# Side-chain recognition between a nanobody and an avidin family protein

The target was a bacterial avidin family protein.

Target sequence: MWVGTWHNQYGSRLTITDESDHRIQGSFRTALGDSAFAGEEAEISGIHQGECITFNFSTSSATGESICSFTGLLREGKLQTLWHVVSDSAVKPPAPGEQAQLMKLPWAHAVLTNADTFTRDS

Starting nanobody, numbered sequentially along the chain: EVQLLESGGGEVQPGGSLRLSCAASGFTVSTHVVSWYRQAPGKQREWVSYIDKSGDTYYAESVKGRFTISRDNAKNTLYLQMSSLRAEDTAVYYCAKVRSSVLFMLLKEEDFVWGQGTLVTVKP

Here is the predicted structure of the unmutated complex.
């Protein structure tokens, strides 16, 4: 059972609104209050099979475009996930006398991986 | 340099109250989001509460109705008023601010500036 509201260890909110036909739909809102993403909800989509789940969303902003994906397992009321962010570009810190600019990322620097644990709100 | 200093922890009986403070320097609490987190022995650090720039408050389900977050802009300080305390509230409490250089919606530990924490112990 996936439908409901979940929060990760940082306070980011995952809302799952539909789990029919082995699919996942809903939204994700980051706990980032001081960024261009503050208050934004990203639409998620994905699939589930047994207690395994995957879902993803995309972002597009002044800092570039990226896809965020999660793969996880539900155990003892906790959704444990690994996530990946693949980013098209990053803001390069300016050298003295230069303005900041977006630079396309080579593959070796484009992917970030980490872990989030979500717990269900009742 | 951004710094956060928590205080106000201590021992309390079940049902008791405590008020935690988070003194901030190097940034202004009224124009940034500052949050409370806690870490019980042997557990992951978990989110407790935050207050956004417009003054709206948000709470983890486990503390909703018992904890109140607030800020004092003149003192540049964030507060967590805790009431109806239970044994499961025993933890080190931290305040934290997300660094302004974060470039995407997902967070990791190094994206935060953490305080050193203040211990709250609720007696059995």
């Amino acid at each position: 059972m996936w439908v409901g509201t979940w929060h990760n260890q940082y306070g980011s909110r995952l809302t799952i609104t539909d789990e029919s036909d082995h699919r996942i739909q809903g939204s994700f809102r980051t706990a980032l209050g001081d960024s261009a993403f503050a208050g934004e909800e990203a639409e998620i989509s994905g699939i589930h099979q047994g207690e395994c789940i995957t879902f993803n969303f995309s972002t597009s902003s002044a800092t570039g475009e990226s896809i965020c994906s999660f793969t996880g397992l539900l155990r003892e009321g906790k959704l444990q996930t690994l996530w990946h962010v693949v980013s098209d570009s990053a803001v390069k810190p300016p050298a003295p006398g230069e303005q900041a600019q977006l630079m396309k990322l080579p593959w070796a620097h484009a992917v970030l991986t980490n872990a989030d644990t979500f717990t269900r709100d009742s | 340099e951004v710094q956060l200093l928590e205080s106000g922890g201590g021992e309390v009986q079940p049902g008791g109250s405590l008020r935690l403070s988070c003194a901030a320097s190097g940034f202004t609490v009224s124009t940034h989001v500052v949050s409370w987190y806690r870490q019980a022995p042997g557990k992951q650090r978990e989110w407790v509460s935050y207050i956004d720039k417009s003054g709206d408050t948000y709470y983890a389900e486990s503390v909703k109705g018992r904890f109140t977050i607030s800020r004092d802009n003149a003192k540049n300080t964030l507060y967590l008023q805790m009431s109806s305390l239970r044994a499961e509230d025993t933890a080190v409490y931290y305040c934290a601010k997300v660094r302004s250089s974060v470039l995407f919606m997902l967070l990791k530990e190094e994206d935060f500036v953490w305080g050193q924490g203040t211990l709250v112990t609720v007696k059995p």

All structures, and all gains or losses in binding, were computed rather than measured.

## 1. Val33 to Arg, Tyr50 to Trp

Changing Val33 to Arg in CDR1 and Tyr50 to Trp in CDR2 was favored by the calculation. Arginine kept valine's contacts with target Gly33 and Asp34 and added a hydrogen bond to the backbone of target Ala31. Tyrosine had made no lasting contact, whereas the broader indole lay against target Gly11 and Ala31, small residues that leave room for a ring. The binder's framework Gln44 also reached target Gln9 and Thr117. Either mutation may have helped, and both passed into the new parent, the best design so far.

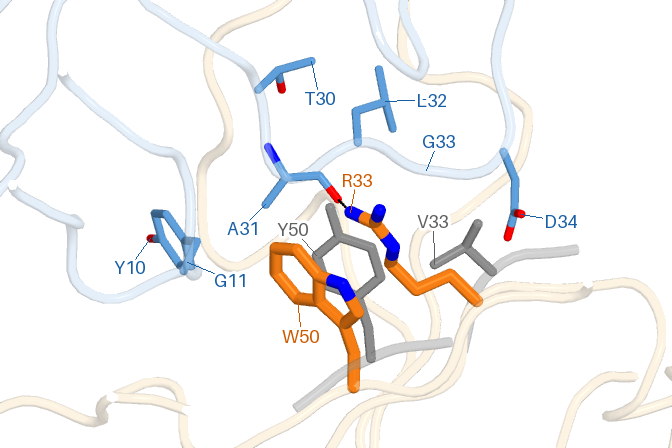
Val33 to Arg and Tyr50 to Trp near target Gly11, Ala31 and Asp34, with old side chains gray, new ones orange and target residues blue. Throughout, dashed lines are the polar contacts of just the one model drawn; the description keeps to bonds found in a majority of the models.

## 2. Val98 to Trp

The CDR3 mutation Val98 to Trp was strongly disfavored. Valine had rested against Leu32 in a target loop, and the variant could not be placed reliably. The space probably could not hold an indole, and the parent kept valine.

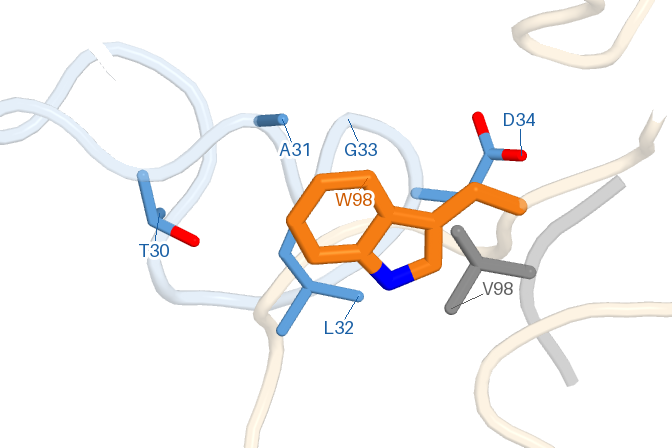
Val98 to Trp, laid onto the parent's pose beside target Leu32.

## 3. Leu106 to Tyr, Lys108 to Gln

Leu106 to Tyr and Lys108 to Gln, both in CDR3, were together heavily disfavored. Leucine had occupied a pocket lined by target Phe28, Phe57, Cys68, Phe70, Trp83 and Val85, of which tyrosine retained only Trp83 and Val85. Glutamine exchanged contact with target Leu112 for contact with Trp83 and a hydrogen bond to Asn114. A larger, hydroxyl-bearing ring plausibly suited the nonpolar pocket poorly, although neither mutation was tested alone.

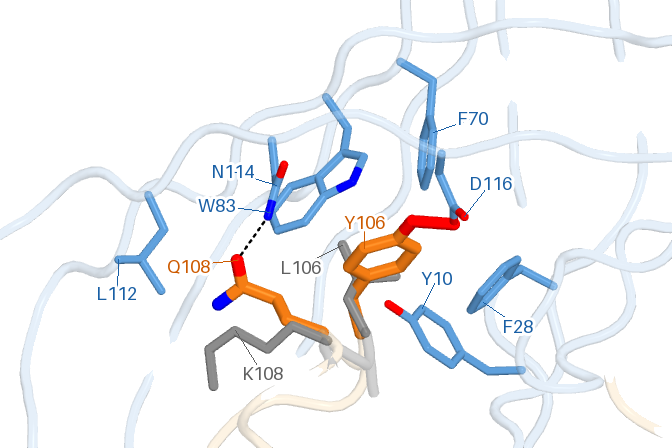
Leu106 to Tyr and Lys108 to Gln with target Phe28, Trp83, Leu112 and Asn114.

## 4. Arg33 to Thr, Met105 to His

This step paired Arg33 to Thr with Met105 to His in CDR3, and the calculation strongly disfavored it. No dependable complex emerged. Methionine had nestled among target Thr30, Phe37, Ala42, Phe57 and Thr59. Burying a polar imidazole there may have been costly, as may removing arginine's hydrogen bond to target Ala31.

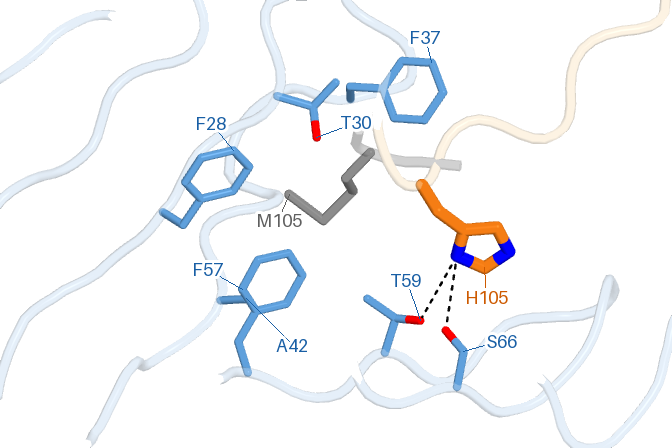
Met105 to His among target Thr30, Phe37 and Phe57.

## 5. Glu109 to Lys

Reversing a CDR3 charge, Glu109 to Lys, was disfavored by a wide margin and left the binding mode uncertain. Glutamate had bonded to target Tyr10 through its backbone, which lysine could also offer, so that contact did not explain the result.

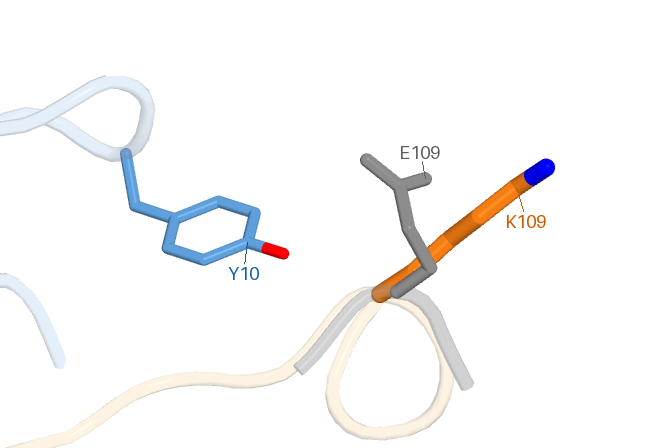
Glu109 to Lys, superposed on the parent's pose next to target Tyr10.

## 6. Val102 to Trp

With Val102 to Trp in CDR3, the design was sharply disfavored. Like binder Val98, this valine had touched target Leu32, and again tryptophan gave no trustworthy arrangement. Crowding around the target loop was a likely cause.

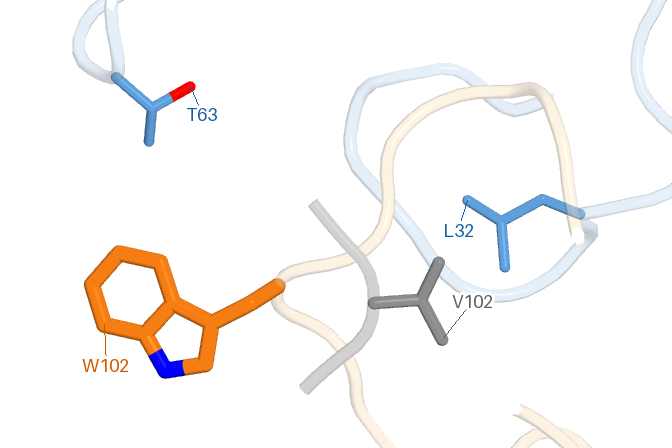
Val102 to Trp, laid onto the parent's pose near target Leu32 and Thr63.

## 7. Trp50 to Tyr, Met105 to Phe, Leu106 to Ile

The combination of Trp50 to Tyr, Met105 to Phe and Leu106 to Ile was strongly disfavored. On the target, tyrosine kept Gly11 but lost Ala31, phenylalanine added Phe28 and Glu40 to methionine's partners, and isoleucine met the same residues as leucine. Binder Arg33 gained packing against target Ala31 but lost its backbone bond to Asp34, which now formed a salt bridge with binder Lys97. Binder Phe104 left target Val85. These shifts suggested a strained fit despite ample contact, without singling out one mutation.

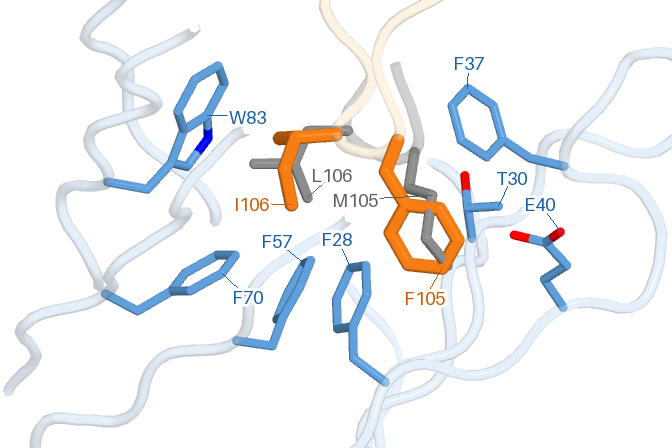
Met105 to Phe and Leu106 to Ile among target Phe28, Phe37, Phe57 and Trp83.

## 8. Trp50 to Leu, Leu107 to Tyr, Lys108 to Arg

Trp50 to Leu, joined by Leu107 to Tyr and Lys108 to Arg in CDR3, was disfavored by the calculation. Leu50 touched target Leu32 instead of Gly11 and Ala31. Tyr107 also gave up target Ala31 but hydrogen-bonded to Thr30 and the Leu32 backbone, while Arg108 added target Trp83 and Asn114. The gains apparently did not offset the losses, which included binder Val102's contact with target Leu32.

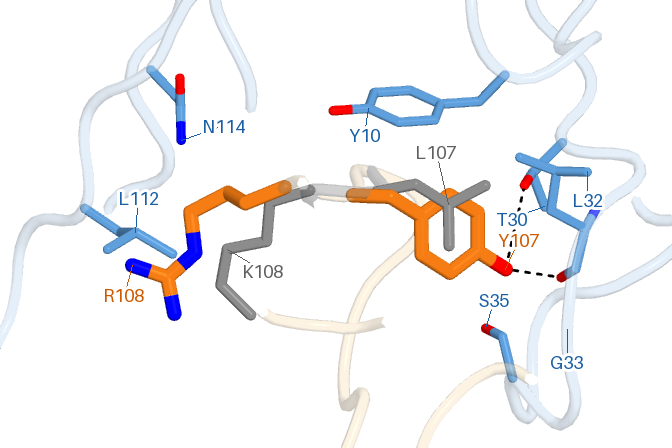
Leu107 to Tyr and Lys108 to Arg with target Tyr10, Thr30, Leu32 and Asn114.

## 9. Trp50 to Leu, Leu106 to Met, Glu109 to Val

A variant carrying Trp50 to Leu, Leu106 to Met and Glu109 to Val was heavily disfavored, and its position on the target was unresolved. It removed the ring covering target Gly11 and Ala31, reshaped a pocket-filling side chain and deleted a charge. Any of these could have contributed.

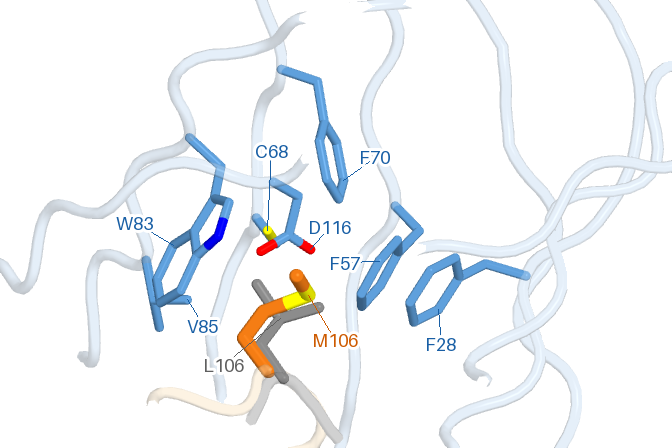
Leu106 to Met among target Phe28, Phe57, Phe70 and Trp83.

## 10. Arg33 to Ile

On its own, Arg33 to Ile was strongly disfavored, with no reliable model of the complex. An isoleucine side chain cannot donate arginine's hydrogen bond to the backbone of target Ala31. That was probably only part of the explanation, since the starting valine had contacted the same loop without it.

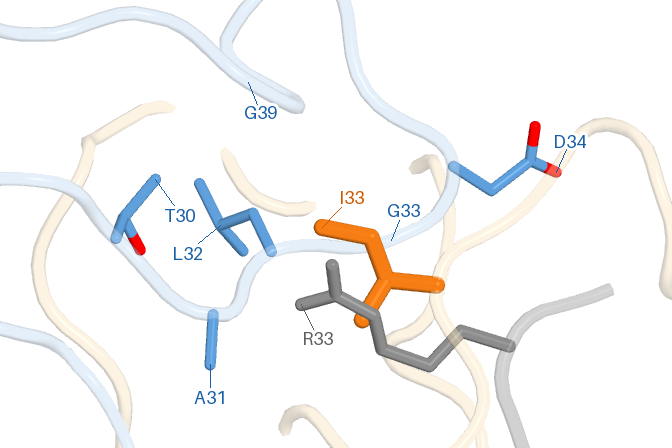
Arg33 to Ile beside target Ala31, Gly33 and Asp34.

## 11. Val102 to Thr, Leu107 to His

Val102 to Thr came with Leu107 to His, a pair the calculation sharply disfavored. Both original residues had made nonpolar contact with target Leu32, and the binder's leucine also met target Tyr10 and Ala31. More polar replacements may have matched this patch badly, but their placement was too uncertain to tell.

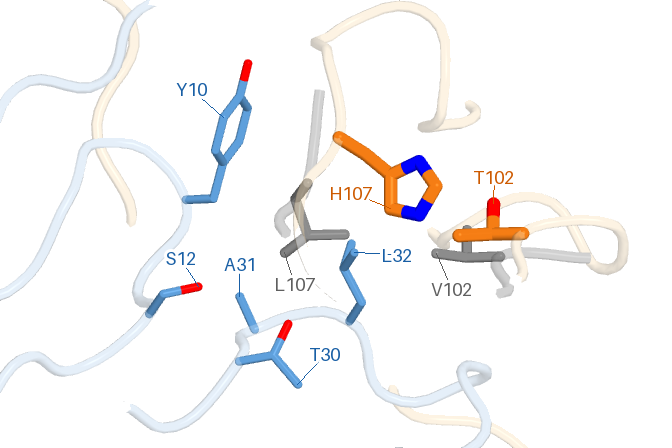
Val102 to Thr and Leu107 to His near target Tyr10, Ala31 and Leu32.

## 12. His32 to Asn, Met105 to Ile

Introducing His32 to Asn in CDR1 alongside Met105 to Ile was strongly disfavored and yielded no convincing complex. Histidine had leaned on target Asp34, and methionine had extended toward target Phe37 and Phe57. Shorter, branched isoleucine might not follow that path, though the effects were not separated.

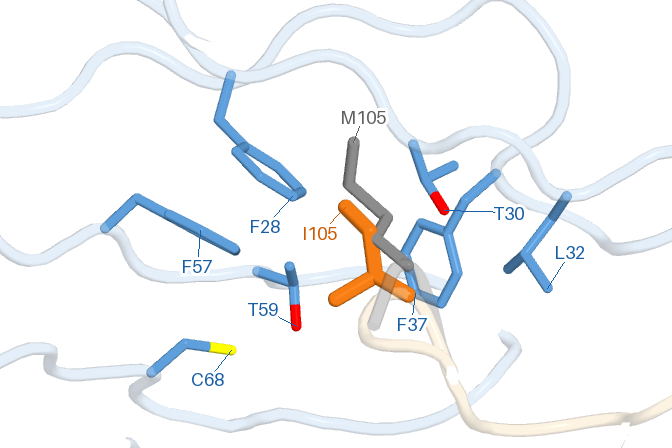
Met105 to Ile with target Thr30, Phe37, Phe57 and Thr59.

## 13. Phe104 to Asn

Phe104 to Asn in CDR3 was favored by the calculation. Phenylalanine had contacted target Val85, whereas asparagine only grazed target Leu32 and Leu112. Binder Gln44 also lost its bond to target Thr117, and binder Met105 its contact with target Ala42, so the contacts did not account for the gain. A small polar residue may have better suited the loop's shape or exposure. This variant became the parent.

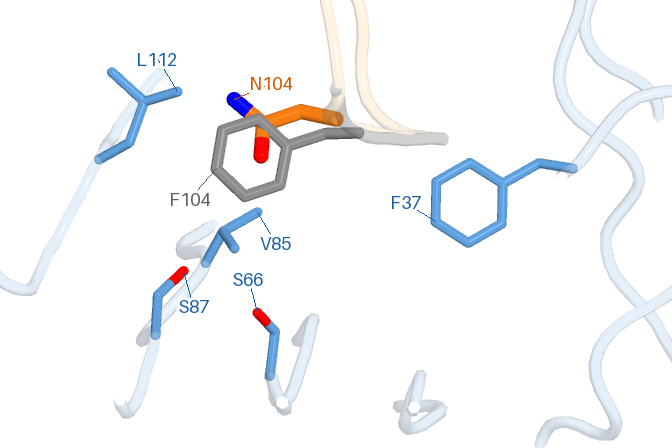
Phe104 to Asn near target Val85, Ser87 and Leu112.

## 14. Leu107 to Phe

The single mutation Leu107 to Phe was heavily disfavored. The ring met the same target residues, Tyr10, Ala31 and Leu32, and binder Lys108 gained contact with target Asn114. With no lost contact to blame, excess bulk was a plausible cause, and the parent was retained.

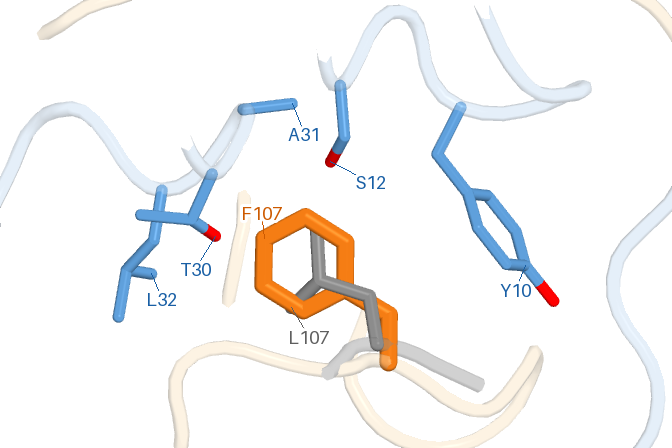
Leu107 to Phe beside target Tyr10, Ala31 and Leu32.

## 15. Val102 to Tyr, Leu103 to Ile, Leu106 to Ile

Together, the CDR3 mutations Val102 to Tyr, Leu103 to Ile and Leu106 to Ile were strongly disfavored. The variant had no well-defined binding mode. Tyrosine may have crowded target Leu32, as suspected for tryptophan in step 6. Altered branching beside target Thr63, which binder Leu103 had touched, or within the aromatic pocket could also have mattered.

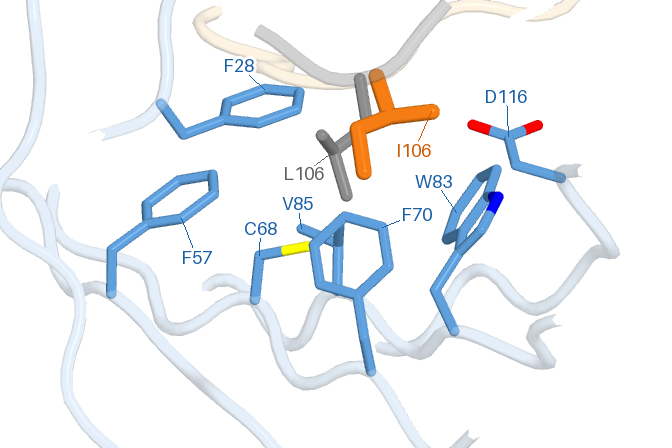
Leu106 to Ile with target Phe28, Cys68, Phe70 and Trp83.

## 16. Trp50 to Met, Leu106 to Ile

Pairing Trp50 to Met with Leu106 to Ile was disfavored by a large margin, and the new contacts could not be assigned. Methionine lacks the flat face that had covered target Gly11 and Ala31, and isoleucine branches closer to the backbone than leucine. Each variant with Ile106 had fared poorly, but always in the company of other mutations.

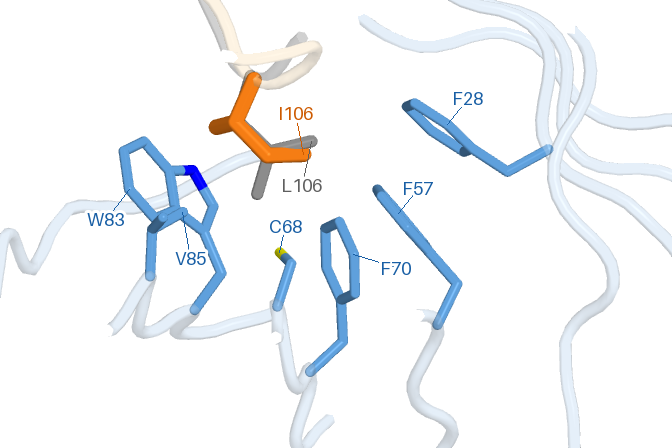
Leu106 to Ile among target Phe57, Trp83 and Val85.

## 17. Asn104 to Pro, Phe112 to Ser

Asn104 to Pro and Phe112 to Ser, both in CDR3, gave a strongly disfavored variant of uncertain orientation. Serine removed a ring that had rested on target Tyr10. Asparagine had made little contact, so any harm from proline more likely arose from constraining the binder's backbone.

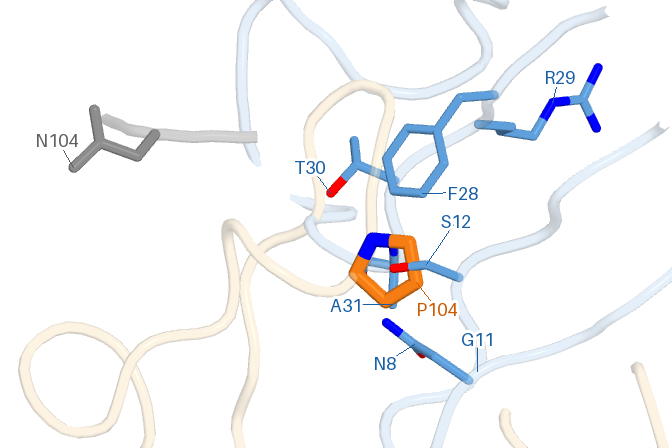
Asn104 to Pro, laid onto the parent's pose, with target Phe28, Thr30 and Ala31.

## 18. Leu103 to Lys, Leu107 to Pro, Glu109 to Asp

This step combined Leu103 to Lys, Leu107 to Pro and Glu109 to Asp, and the calculation favored it. Lysine only brushed target Phe37 and Thr63, probably leaving its charge solvated. Proline lost target Ala31 but kept Tyr10 and Leu32, and may have stiffened CDR3. Aspartate preserved the backbone bond to target Tyr10 while adding packing and a side-chain hydrogen bond. Binder Trp47, Val102 and Met105 gained contacts with target His7, Ser35 and Ala42, respectively. All three mutations were kept, their individual contributions unknown.

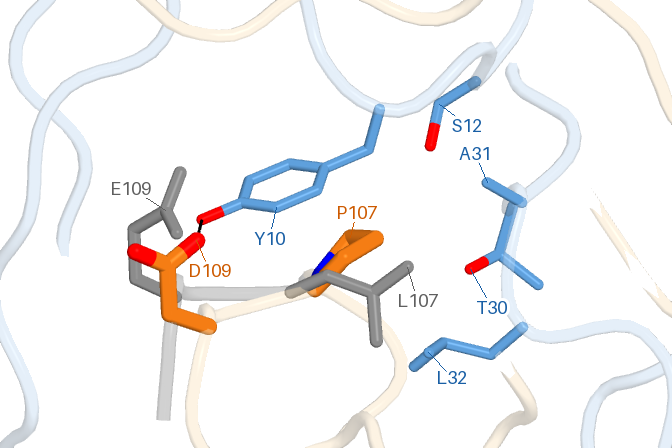
Leu107 to Pro and Glu109 to Asp beside target Tyr10, Ala31 and Leu32.

## The resulting design

The step 18 variant, which also carried the mutations of steps 1 and 13, was the best overall. The calculation strongly favored it over the start and modelled its interface with confidence.

Final sequence: EVQLLESGGGEVQPGGSLRLSCAASGFTVSTHRVSWYRQAPGKQREWVSWIDKSGDTYYAESVKGRFTISRDNAKNTLYLQMSSLRAEDTAVYYCAKVRSSVKNMLPKDEDFVWGQGTLVTVKP

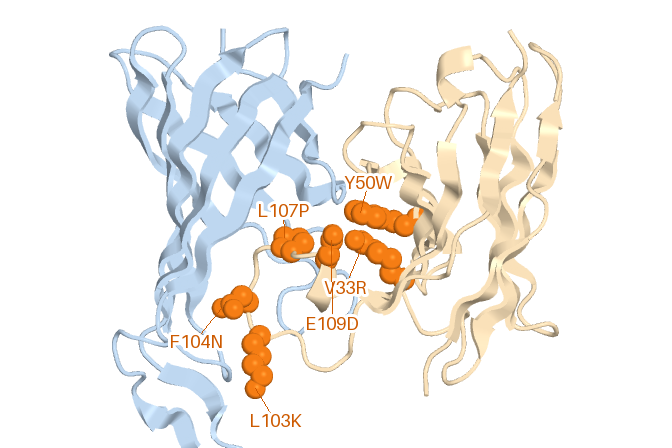
The whole final complex, with the target pale blue, the binder pale orange and side chains that differ from the start as orange spheres.

## What the target asks of a binder

The predictions favored nonpolar CDR3 anchors, Met105 and Leu106, in the target's aromatic-rich pocket. Every variant that replaced either was strongly disfavored, although none did so in isolation.

Around target Tyr10 and Leu32, they favored compact binder residues, Val98, Val102 and Pro107 or Leu107, with an acidic residue at 109. Binder Tyr37, Trp47 and Phe112 supplied aromatic packing against target Tyr10. The preferred designs also paired a long hydrogen-bond donor, Arg33, with a broad ring, Trp50, at target Ala31. Binder positions 103 and 104 accepted polar side chains that made little contact.

The clearest changes to avoid, each predicted from a single mutation, were bulky aromatics at binder positions 98, 102 and 107, isoleucine at 33 and lysine at 109.